# Fitting a minibinder to a plant annexin

The starting design is a 68-residue helical minibinder, and its target is an annexin from a flowering plant.

Target sequence: MVAYVVTPRHEGPEVDRMMVETDAEALFKAGEKWLGTDEKTFIRIFSERSKAHLATVKSAYRSLYGKPLAKVVKKKTSGNFKFALLTILRCAVNPGKYFAKALHKAMKGLGTDETTLSRLIVTRAEIDMQDIKAEYFKKYGETLHGAVHSATFGVEGEFLLTLLGPKY

Starting binder sequence: DFIRRAIERLRALAEKVPGDPALRRRIENFIKFFRGMPRKRDRLSPAELRLAAIAFEAFLDDFFDDDR

A model of the two together, with the target as the first chain:
């Protein structure tokens, strides 16, 4: 059994770059066959991947093949299938916005989901934390640093604040 | 059952945004989408229903999470 298919689609905040390129290539090949439609590939990828993953696939597709994935969907699909795919694609958000929402969600509610919060901060500190901080402030009107400071305490809280970097 | 409830939620949502024609149009297009889906469950594949549900949830997330 492979780890990336065990818990399909949901709460997969990390984006596997090899899988992104594989998915983009699969969608390209599926679109090229569309006098004989490979709708199964579109259904599989759009239904099994997270919003952040699909946003990255969207960007990779444009980079690799020179046109927006949405244009291919508009041209090669129709009816209810086209509508569902375009809706999902429109709502796919960049990784920074996705992770900002995930961090906020981990700190909201009756108590902080400290395991999720810690994992998100630790794994993203070396990747795109500055983008995440910017999207967090844009969406919620407070700094991520301030939110994490309010939601944590002790040595674990101090460690996480250090990983976030500057207070802004 | 899911389709009918989704249409009811979309209609209720449309009543809450009377001053935004573009957003109202998006909601009405989604209602049209659900009305165009097959009514008989034997004729609607599980994959198509799952895709429709994912699209609906993505729309609701975008609608409520954008904070515009």
């Amino acid at each position: 059994m492979v780890a990336y298919v065990v818990t399909p689609r949901h709460e997969g905040p990390e984006v596997d770059r090899m899988m992104v390129e594989t998915d983009a290539e699969a969608l390209f090949k599926a679109g090229e066959k569309w006098l004989g439609t490979d709708e199964k590939t579109f259904i599989r990828i759009f239904s099994e991947r997270s919003k952040a993953h699909l946003a990255t696939v969207k960007s990779a597709y444009r980079s690799l093949y020179g046109k927006p994935l949405a244009k291919v969907v508009k041209k090669k699909t129709s009816g209810n299938f086209k509508f569902a795919l375009l809706t999902i694609l429109r709502c796919a958000v960049n990784p920074g916005k996705y992770f900002a929402k995930a961090l906020h969600k981990a700190m909201k509610g009756l108590g902080t989901d400290e395991t999720t919060l810690s994992r998100l901060i630790v794994t993203r500190a070396e990747i795109d934390m500055q983008d995440i901080k910017a999207e967090y402030f844009k969406k919620y009107g407070e700094t991520l640093h301030g939110a994490v400071h309010s939601a944590t305490f002790g040595v674990e809280g101090e460690f996480l604040l250090t990983l976030l970097g500057p207070k802004y | 059952d899911f389709i009918r409830r989704a249409i009811e939620r979309l209609r209720a949502l449309a009543e809450k945004v009377p001053g935004d024609p573009a957003l109202r149009r998006r909601i009405e297009n989604f209602i049209k989408f659900f009305r165009g889906m097959p009514r008989k469950r034997d004729r609607l594949s599980p994959a198509e229903l799952r895709l429709a549900a994912i699209a609906f949830e993505a729309f609701l997330d975008d609608f409520f999470d954008d904070d515009r």

The binder meets the annexin with its second and third helices. From the third, Leu51, Ile54, Ala55 and Ala58 line a mostly hydrophobic target surface running from Phe81 to Cys91, while Asp61 forms a salt bridge with the target's Lys51. From the second, Phe30 and Phe33 rest against the target's Phe83.

All structures and binding outcomes here are computed, and none has been measured. Each trial mutates the parent sequence, meaning the best binder so far, and is compared with it.

## Trial 1: methionine 37 to threonine, arginine 50 to tryptophan, aspartate 66 to tyrosine

With these mutations in place, the binder is predicted to underperform the parent sequence. The original residues only graze the target, Arg50 doing so at its Pro8, Arg9 and Ser47. The variant has no reliable placement, and those faint contacts do not explain the loss.

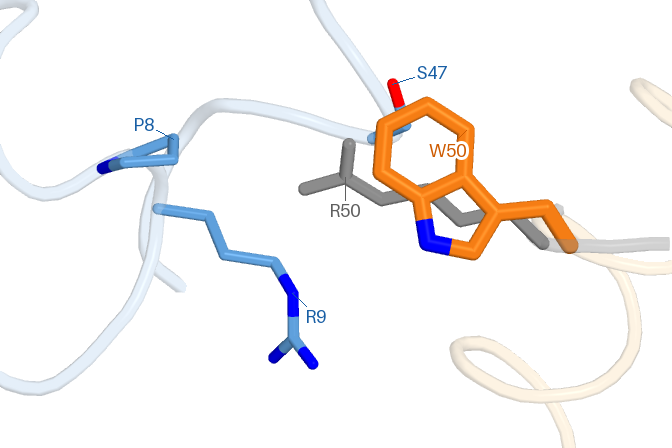
Arginine 50 to tryptophan, overlaid on the earlier pose, with the old side chain gray, the new one orange and the target's Pro8, Arg9 and Ser47 blue. Each close-up shows one of several predicted models, with close polar atoms joined by dashes; only those that persist from model to model count as bonds in the text.

## Trial 2: phenylalanine 30 to glutamate, aspartate 61 to isoleucine, aspartate 62 to leucine

Compared with the parent sequence, this binder shows a predicted loss of affinity. Its position is uncertain, but the chemistry suggests two costs. A charge replaces the ring lying against the target's Phe83 and Thr87, and isoleucine cannot keep the salt bridge to the target's Lys51.

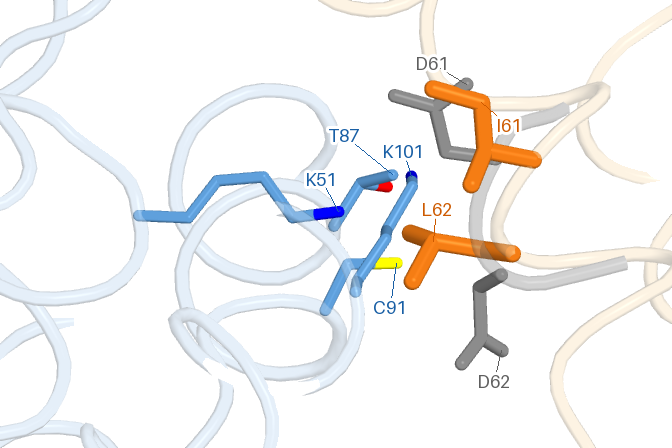
Aspartate 61 to isoleucine and aspartate 62 to leucine, overlaid on the earlier pose near the target's Lys51 and Cys91.

## Trial 3: phenylalanine 33 to tyrosine, isoleucine 54 to valine, alanine 58 to tryptophan

In the computational screen, this trio is predicted to strengthen binding. Where Ala58 reached only the target's Cys91, Trp58 also spans its Ser50, Lys51, Leu54 and Ile88. Tyr33 adds a contact with the target's Ala84, and Val54 keeps the partners isoleucine had. The broad tryptophan ring plausibly fills unused space, though its share of the gain is not isolated. All three mutations carry forward.

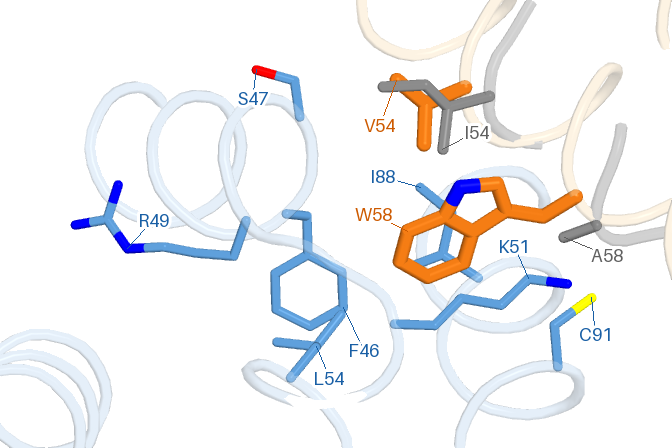
Alanine 58 to tryptophan and isoleucine 54 to valine, with the target's Ser47, Lys51, Leu54, Ile88 and Cys91.

## Trial 4: alanine 55 to leucine, phenylalanine 59 to glutamine, aspartate 66 to leucine, arginine 68 to phenylalanine

Adding these mutations is expected to make binding much weaker. Ala55 nestles against the target's Ala84, Thr87 and Ile88, while the other positions make little or no contact. Leucine may be too large for that spot, but the model cannot place the variant well enough to tell.

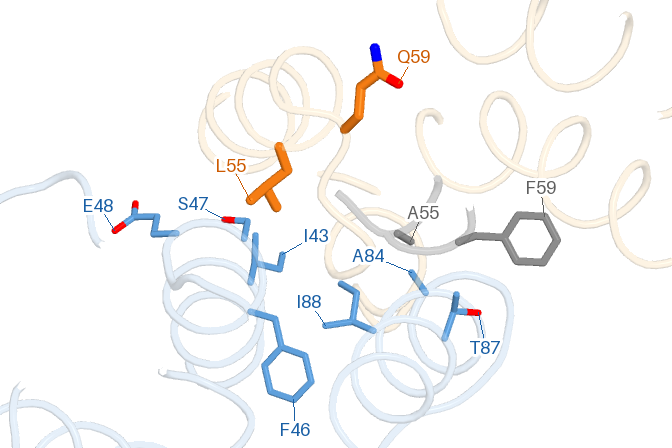
Alanine 55 to leucine and phenylalanine 59 to glutamine, overlaid on the earlier pose near the target's Ala84, Thr87 and Ile88.

## Trial 5: phenylalanine 30 to isoleucine, aspartate 67 to glycine

With Ile30 and Gly67, the binder is predicted to underperform the parent sequence, and its docking is uncertain. Isoleucine is hydrophobic but lacks the flat ring that met the target's Phe83 and Thr87, so shape may matter here. Asp67 had no lasting contact, although glycine could loosen the helix end.

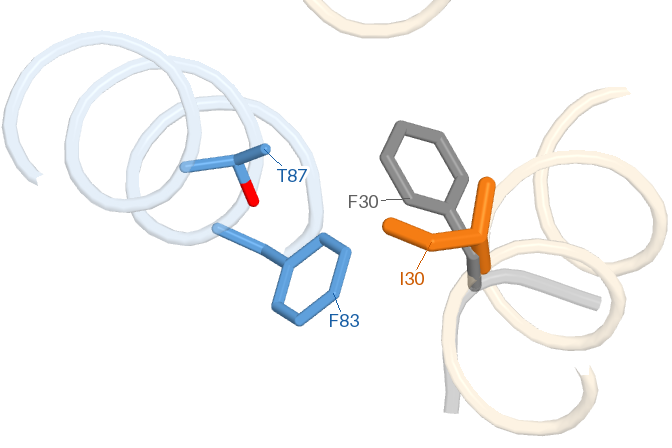
Phenylalanine 30 to isoleucine beside the target's Phe83 and Thr87.

## Trial 6: aspartate 61 to proline, aspartate 66 to asparagine, arginine 68 to lysine

Relative to the parent sequence, this variant shows a large predicted loss of affinity. No dependable complex emerges, but proline is the natural suspect: it removes the charge paired with the target's Lys51 and tends to disrupt helices. The other two positions had no stable partners.

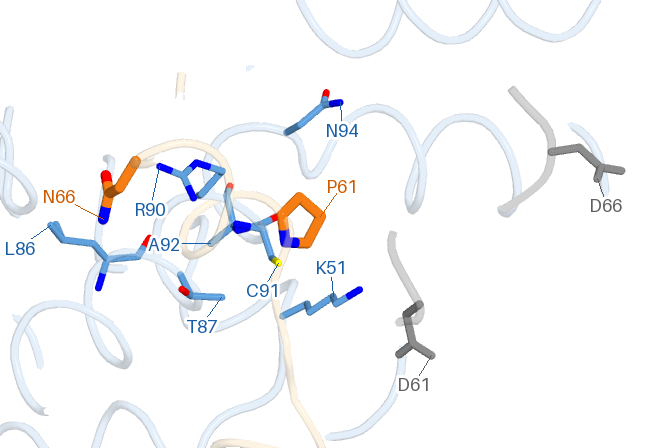
Aspartate 61 to proline and aspartate 66 to asparagine, overlaid on the earlier pose near the target's Lys51, Arg90 and Cys91.

## Trial 7: arginine 50 to proline, alanine 55 to glutamine, aspartate 65 to tryptophan

The screen predicts that these mutations greatly weaken binding. Proline replaces a residue touching the target's Ser47, glutamine brings a long polar chain into Ala55's snug site, and tryptophan gives up a salt bridge to the target's Lys101. Without a trustworthy structure, any of them could be responsible.

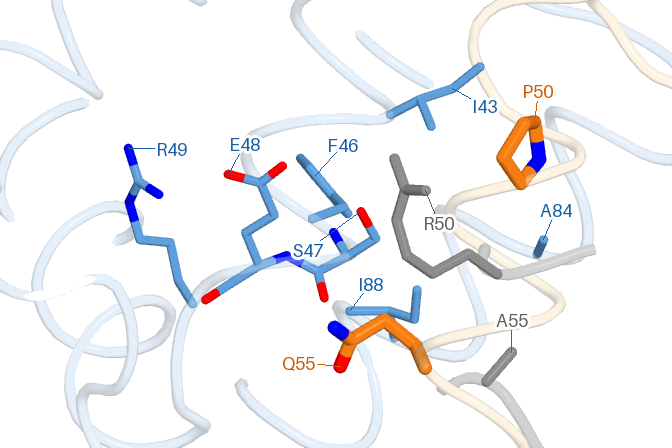
Alanine 55 to glutamine and arginine 50 to proline, overlaid on the earlier pose near the target's Ser47, Ala84 and Ile88.

## Trial 8: leucine 51 to phenylalanine, aspartate 65 to tyrosine, arginine 68 to leucine

This combination is expected to make binding weaker. The binder's Leu51 occupies a hydrophobic pocket formed by the target's Ile43, Phe46, Phe81, Ala84, Leu85 and Ile88. A rigid ring may fit it poorly, though the variant's placement is unresolved and it also gives up Asp65's charge.

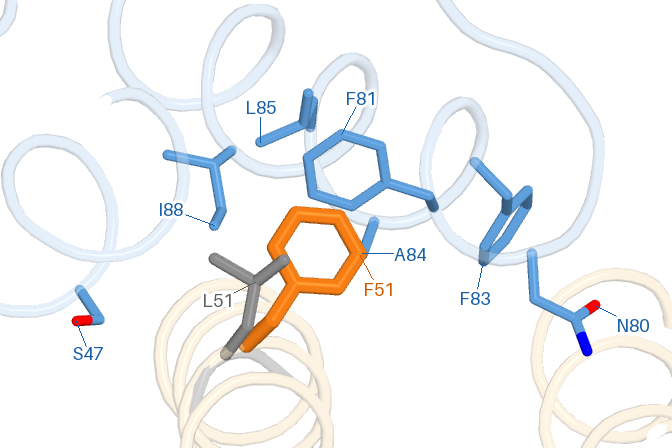
Leucine 51 to phenylalanine, overlaid on the earlier pose among the target's Phe81, Ala84, Leu85 and Ile88.

## Trial 9: leucine 51 to tryptophan, valine 54 to tyrosine

Carrying Trp51 and Tyr54, the binder is predicted to fall far short of the parent sequence. Two large rings replace aliphatic neighbors that both touch the target's Ile88. Crowding is a reasonable guess, although the model settles on no clear arrangement.

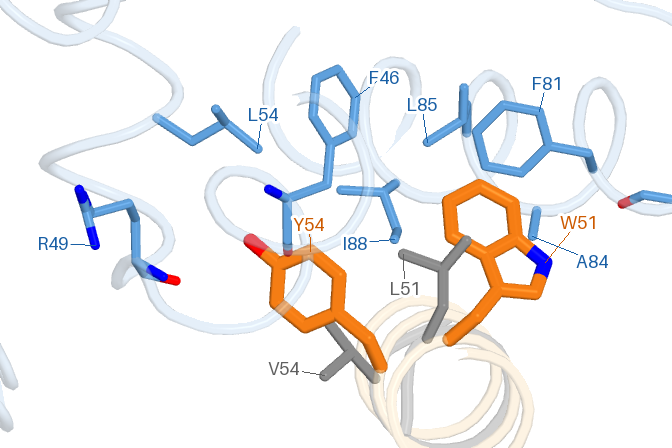
Leucine 51 to tryptophan and valine 54 to tyrosine, overlaid on the earlier pose near the target's Phe46, Phe81 and Ile88.

## Trial 10: asparagine 29 to tyrosine, leucine 51 to valine

Against the parent sequence, this pair brings a predicted drop in affinity, with an uncertain binding position. Asn29 only brushed the target's Phe83, whereas Leu51 filled a pocket that valine may be too short for. Together with the larger replacements, this suggests that the pocket prefers leucine's particular shape.

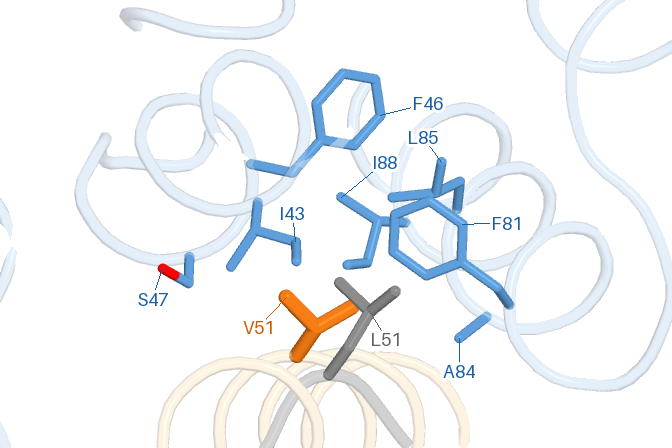
Leucine 51 to valine among the target's Ile43, Phe46, Phe81, Leu85 and Ile88.

## Trial 11: alanine 52 to leucine, aspartate 66 to alanine

These mutations are predicted to strengthen binding. Ala52 made no lasting contact, but Leu52 reaches the target's Phe81, as the binder's Leu44 and Glu48 now do too. The binder's Tyr33 also gains a hydrogen bond to the backbone of the target's Asn80. Position 66 stays clear of the target, so better burial of Phe81 is the likelier explanation. Both mutations are kept.

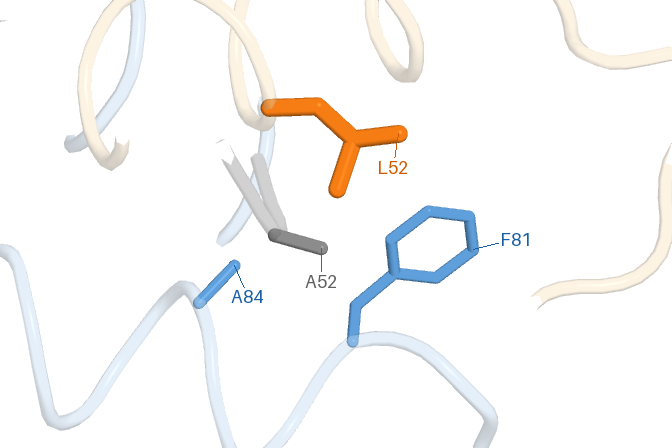
Alanine 52 to leucine beside the target's Phe81 and Ala84.

## Trial 12: proline 38 to leucine, aspartate 65 to serine, alanine 66 to aspartate, arginine 68 to glutamine

Adding this set is expected to make binding tighter. Ser65 trades contacts with the target's Lys101 and Lys139, including the salt bridge, for one with its Phe99, and Gln68 skims its Tyr98. Leu38 loses proline's contact with the target's Asn80, and the restored Asp66 has no steady partner. These changes do not clearly explain the gain, though removing proline may stabilize the second helix. All four carry forward.

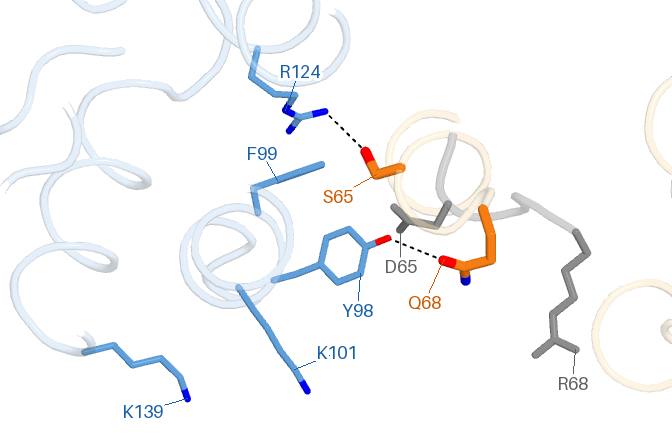
Aspartate 65 to serine and arginine 68 to glutamine near the target's Tyr98, Phe99, Lys101 and Lys139.

## Trial 13: arginine 26 to glutamate, arginine 35 to glutamate, methionine 37 to asparagine

With these mutations, the binder is predicted to do far worse than the parent sequence. Glu26 turns a like-charge encounter with the target's Arg90 into a salt bridge, and position 35 remains out of contact. However, Asn37 lacks methionine's contact with the target's Phe81, and the binder's Leu52 loses that ring too. Uncovering it may cost more than the salt bridge returns.

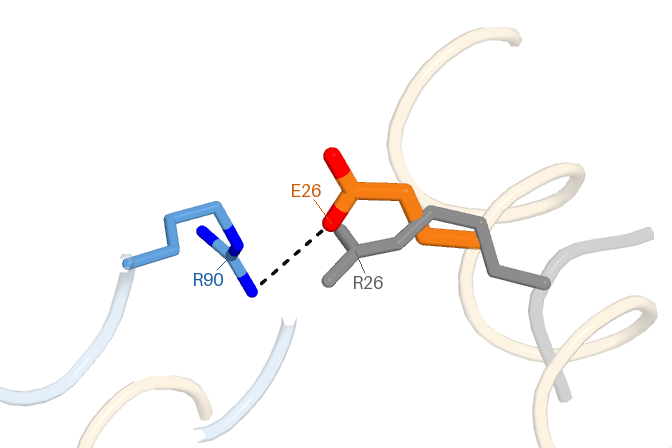
Arginine 26 to glutamate beside the target's Arg90.

## Trial 14: aspartate 1 to serine, phenylalanine 63 to valine

Compared with the parent sequence, the binder carrying Ser1 and Val63 shows a predicted gain in affinity. Neither position holds a steady contact before or after, so the interface offers no explanation. Both mutations are kept.

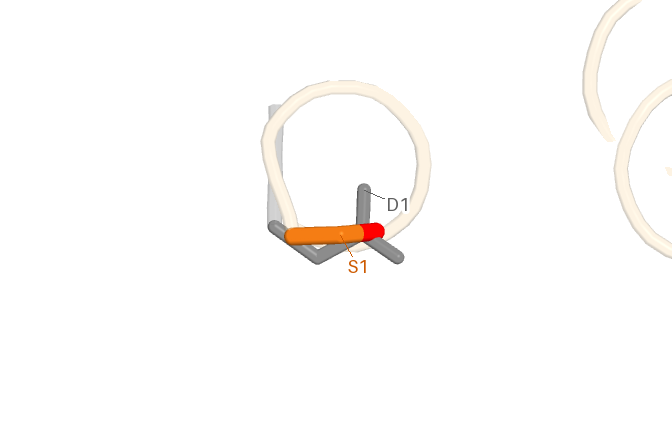
Aspartate 1 to serine, with no target residue close enough to draw.

## Trial 15: arginine 50 to glutamine, tryptophan 58 to tyrosine

In the screen, this pair is predicted to weaken binding. Gln50 gives up arginine's salt bridge to the target's Glu48, while Tyr58 keeps most of tryptophan's partners but misses the target's Ser50. The binder also shifts, costing Tyr33 its hydrogen bond and Met37 its hold on the target's Phe81. Either the lost charge or the smaller ring could be the cause.

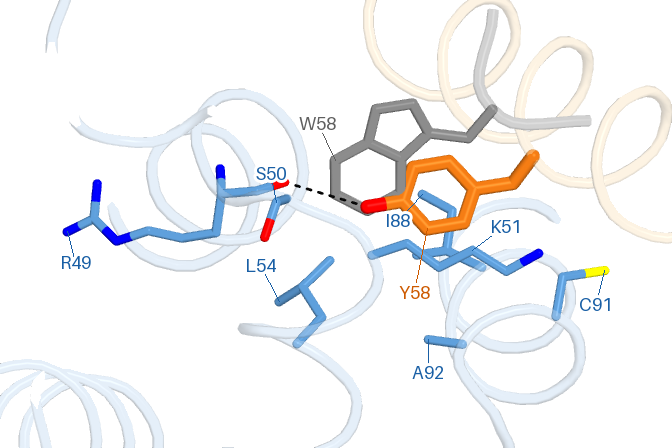
Tryptophan 58 to tyrosine among the target's Ser50, Lys51, Leu54, Ile88 and Cys91.

## Trial 16: phenylalanine 30 to tyrosine, leucine 44 to phenylalanine

Introducing Tyr30 and Phe44 is expected to make binding much weaker. Tyr30 still meets the target's Phe83 and Thr87, but position 44 swaps the target's Phe81 for its Asn80. The binder's Met37 also leaves Phe81, and its Lys40 loses a hydrogen bond to Asn80. The bulkier loop residue may disturb this cluster, though a cost from tyrosine's hydroxyl cannot be excluded.

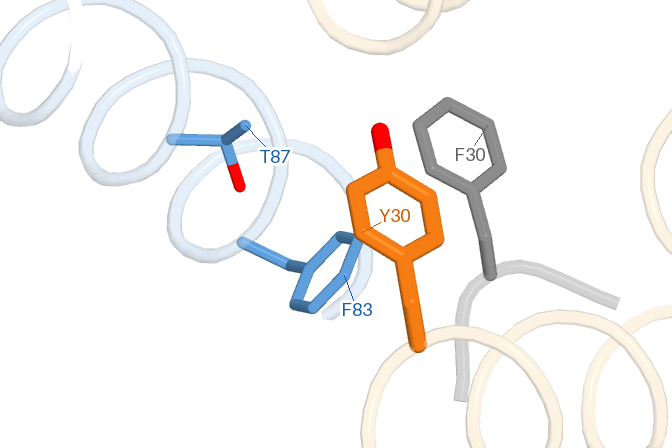
Phenylalanine 30 to tyrosine beside the target's Phe83 and Thr87.

## Trial 17: tyrosine 33 to histidine, leucine 44 to arginine, alanine 47 to asparagine, arginine 50 to isoleucine

With these four in place, the binder is predicted to underperform the parent sequence. His33 hydrogen-bonds to the target's Asn80 but no longer reaches its Ala84, and Asn47 settles against its Ile43. The binder shifts, positions 37 and 44 let go of the target's Phe81, and Ile50 cannot pair with the target's Glu48. These losses seem to outweigh the new contacts.

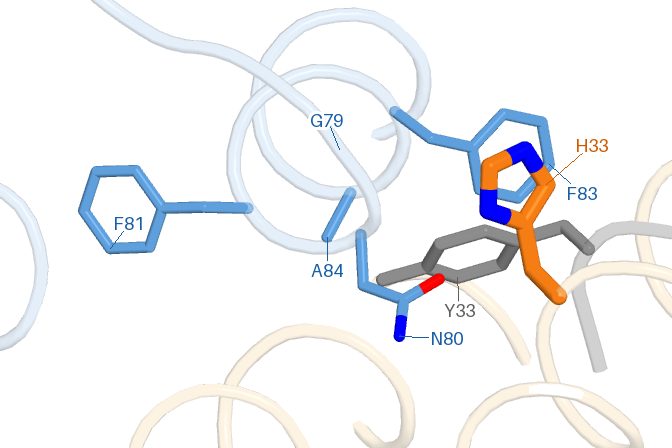
Tyrosine 33 to histidine near the target's Asn80, Phe83 and Ala84.

## Trial 18: methionine 37 to asparagine, alanine 53 to arginine

Relative to the parent sequence, this binder shows a steep predicted loss of affinity. Position 53 has no steady target contact either way, while Asn37 loses methionine's contact with the target's Phe81. The echo of trial 13 suggests that this ring needs a long, nonpolar partner at position 37.

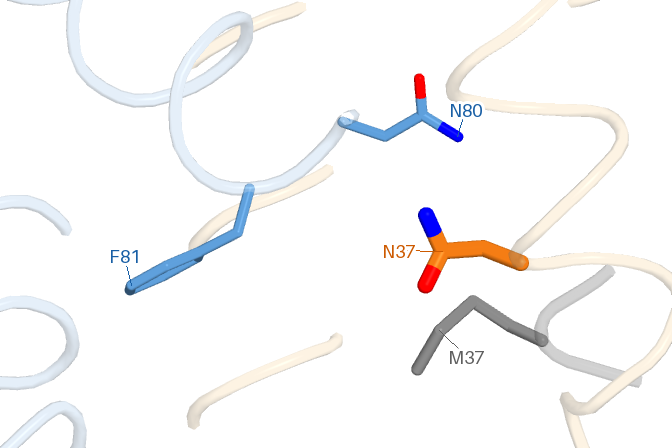
Methionine 37 to asparagine near the target's Asn80 and Phe81.

## Trial 19: valine 54 to isoleucine, alanine 55 to glutamate

These mutations are predicted to weaken binding greatly, and the variant cannot be placed reliably. The starting design accommodated Ile54, albeit without Trp58 nearby, so suspicion falls mainly on Glu55. It would force bulk and charge against the target's Ala84, Thr87 and Ile88.

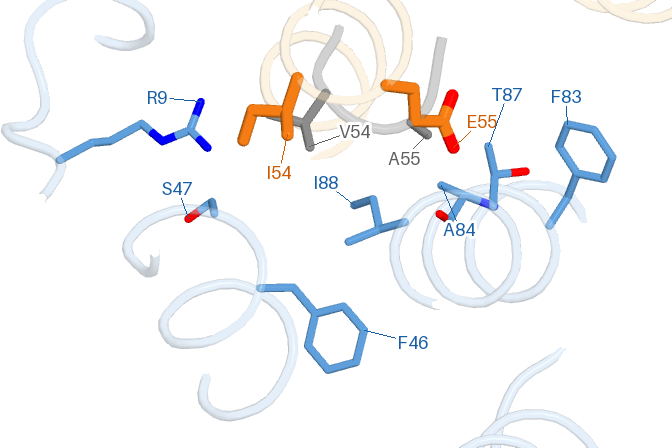
Alanine 55 to glutamate and valine 54 to isoleucine, overlaid on the earlier pose near the target's Ala84, Thr87 and Ile88.

## What this annexin wants from a binder

The best design overall comes from trial 14 and accumulates the changes from trials 3, 11, 12 and 14. It is predicted to bind far better than the starting design, with a confidently modelled interface.

Final binder sequence: SFIRRAIERLRALAEKVPGDPALRRRIENFIKYFRGMLRKRDRLSPAELRLLAVAFEWFLDDVFSDDQ

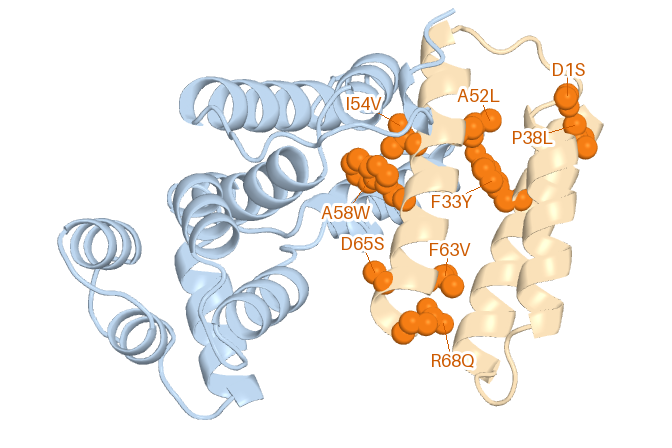
The final complex, with the target pale blue, the binder pale orange and side chains that differ from the start as orange spheres.

The predictions favor a closely fitted hydrophobic core around the target's Ile88: leucine at binder position 51, a modest aliphatic residue at 54, tiny alanine at 55 and broad tryptophan at 58. They also favor covering the target's Phe81 with Met37, Leu44 and Leu52, and meeting its Phe83 with the rings of Phe30 and Tyr33.

Around that core, the favored polar contacts are hydrogen bonds from the binder's Tyr33 and Lys40 to the target's Asn80, and salt bridges from binder Arg50 to target Glu48 and from binder Asp61 to target Lys51.

The predictions argue against enlarging position 55, resizing Leu51, putting short polar residues at 37, adding proline to the third helix, and gaining a peripheral salt bridge at the expense of Phe81 coverage. Because every trial combines mutations, these preferences for individual positions remain inferences.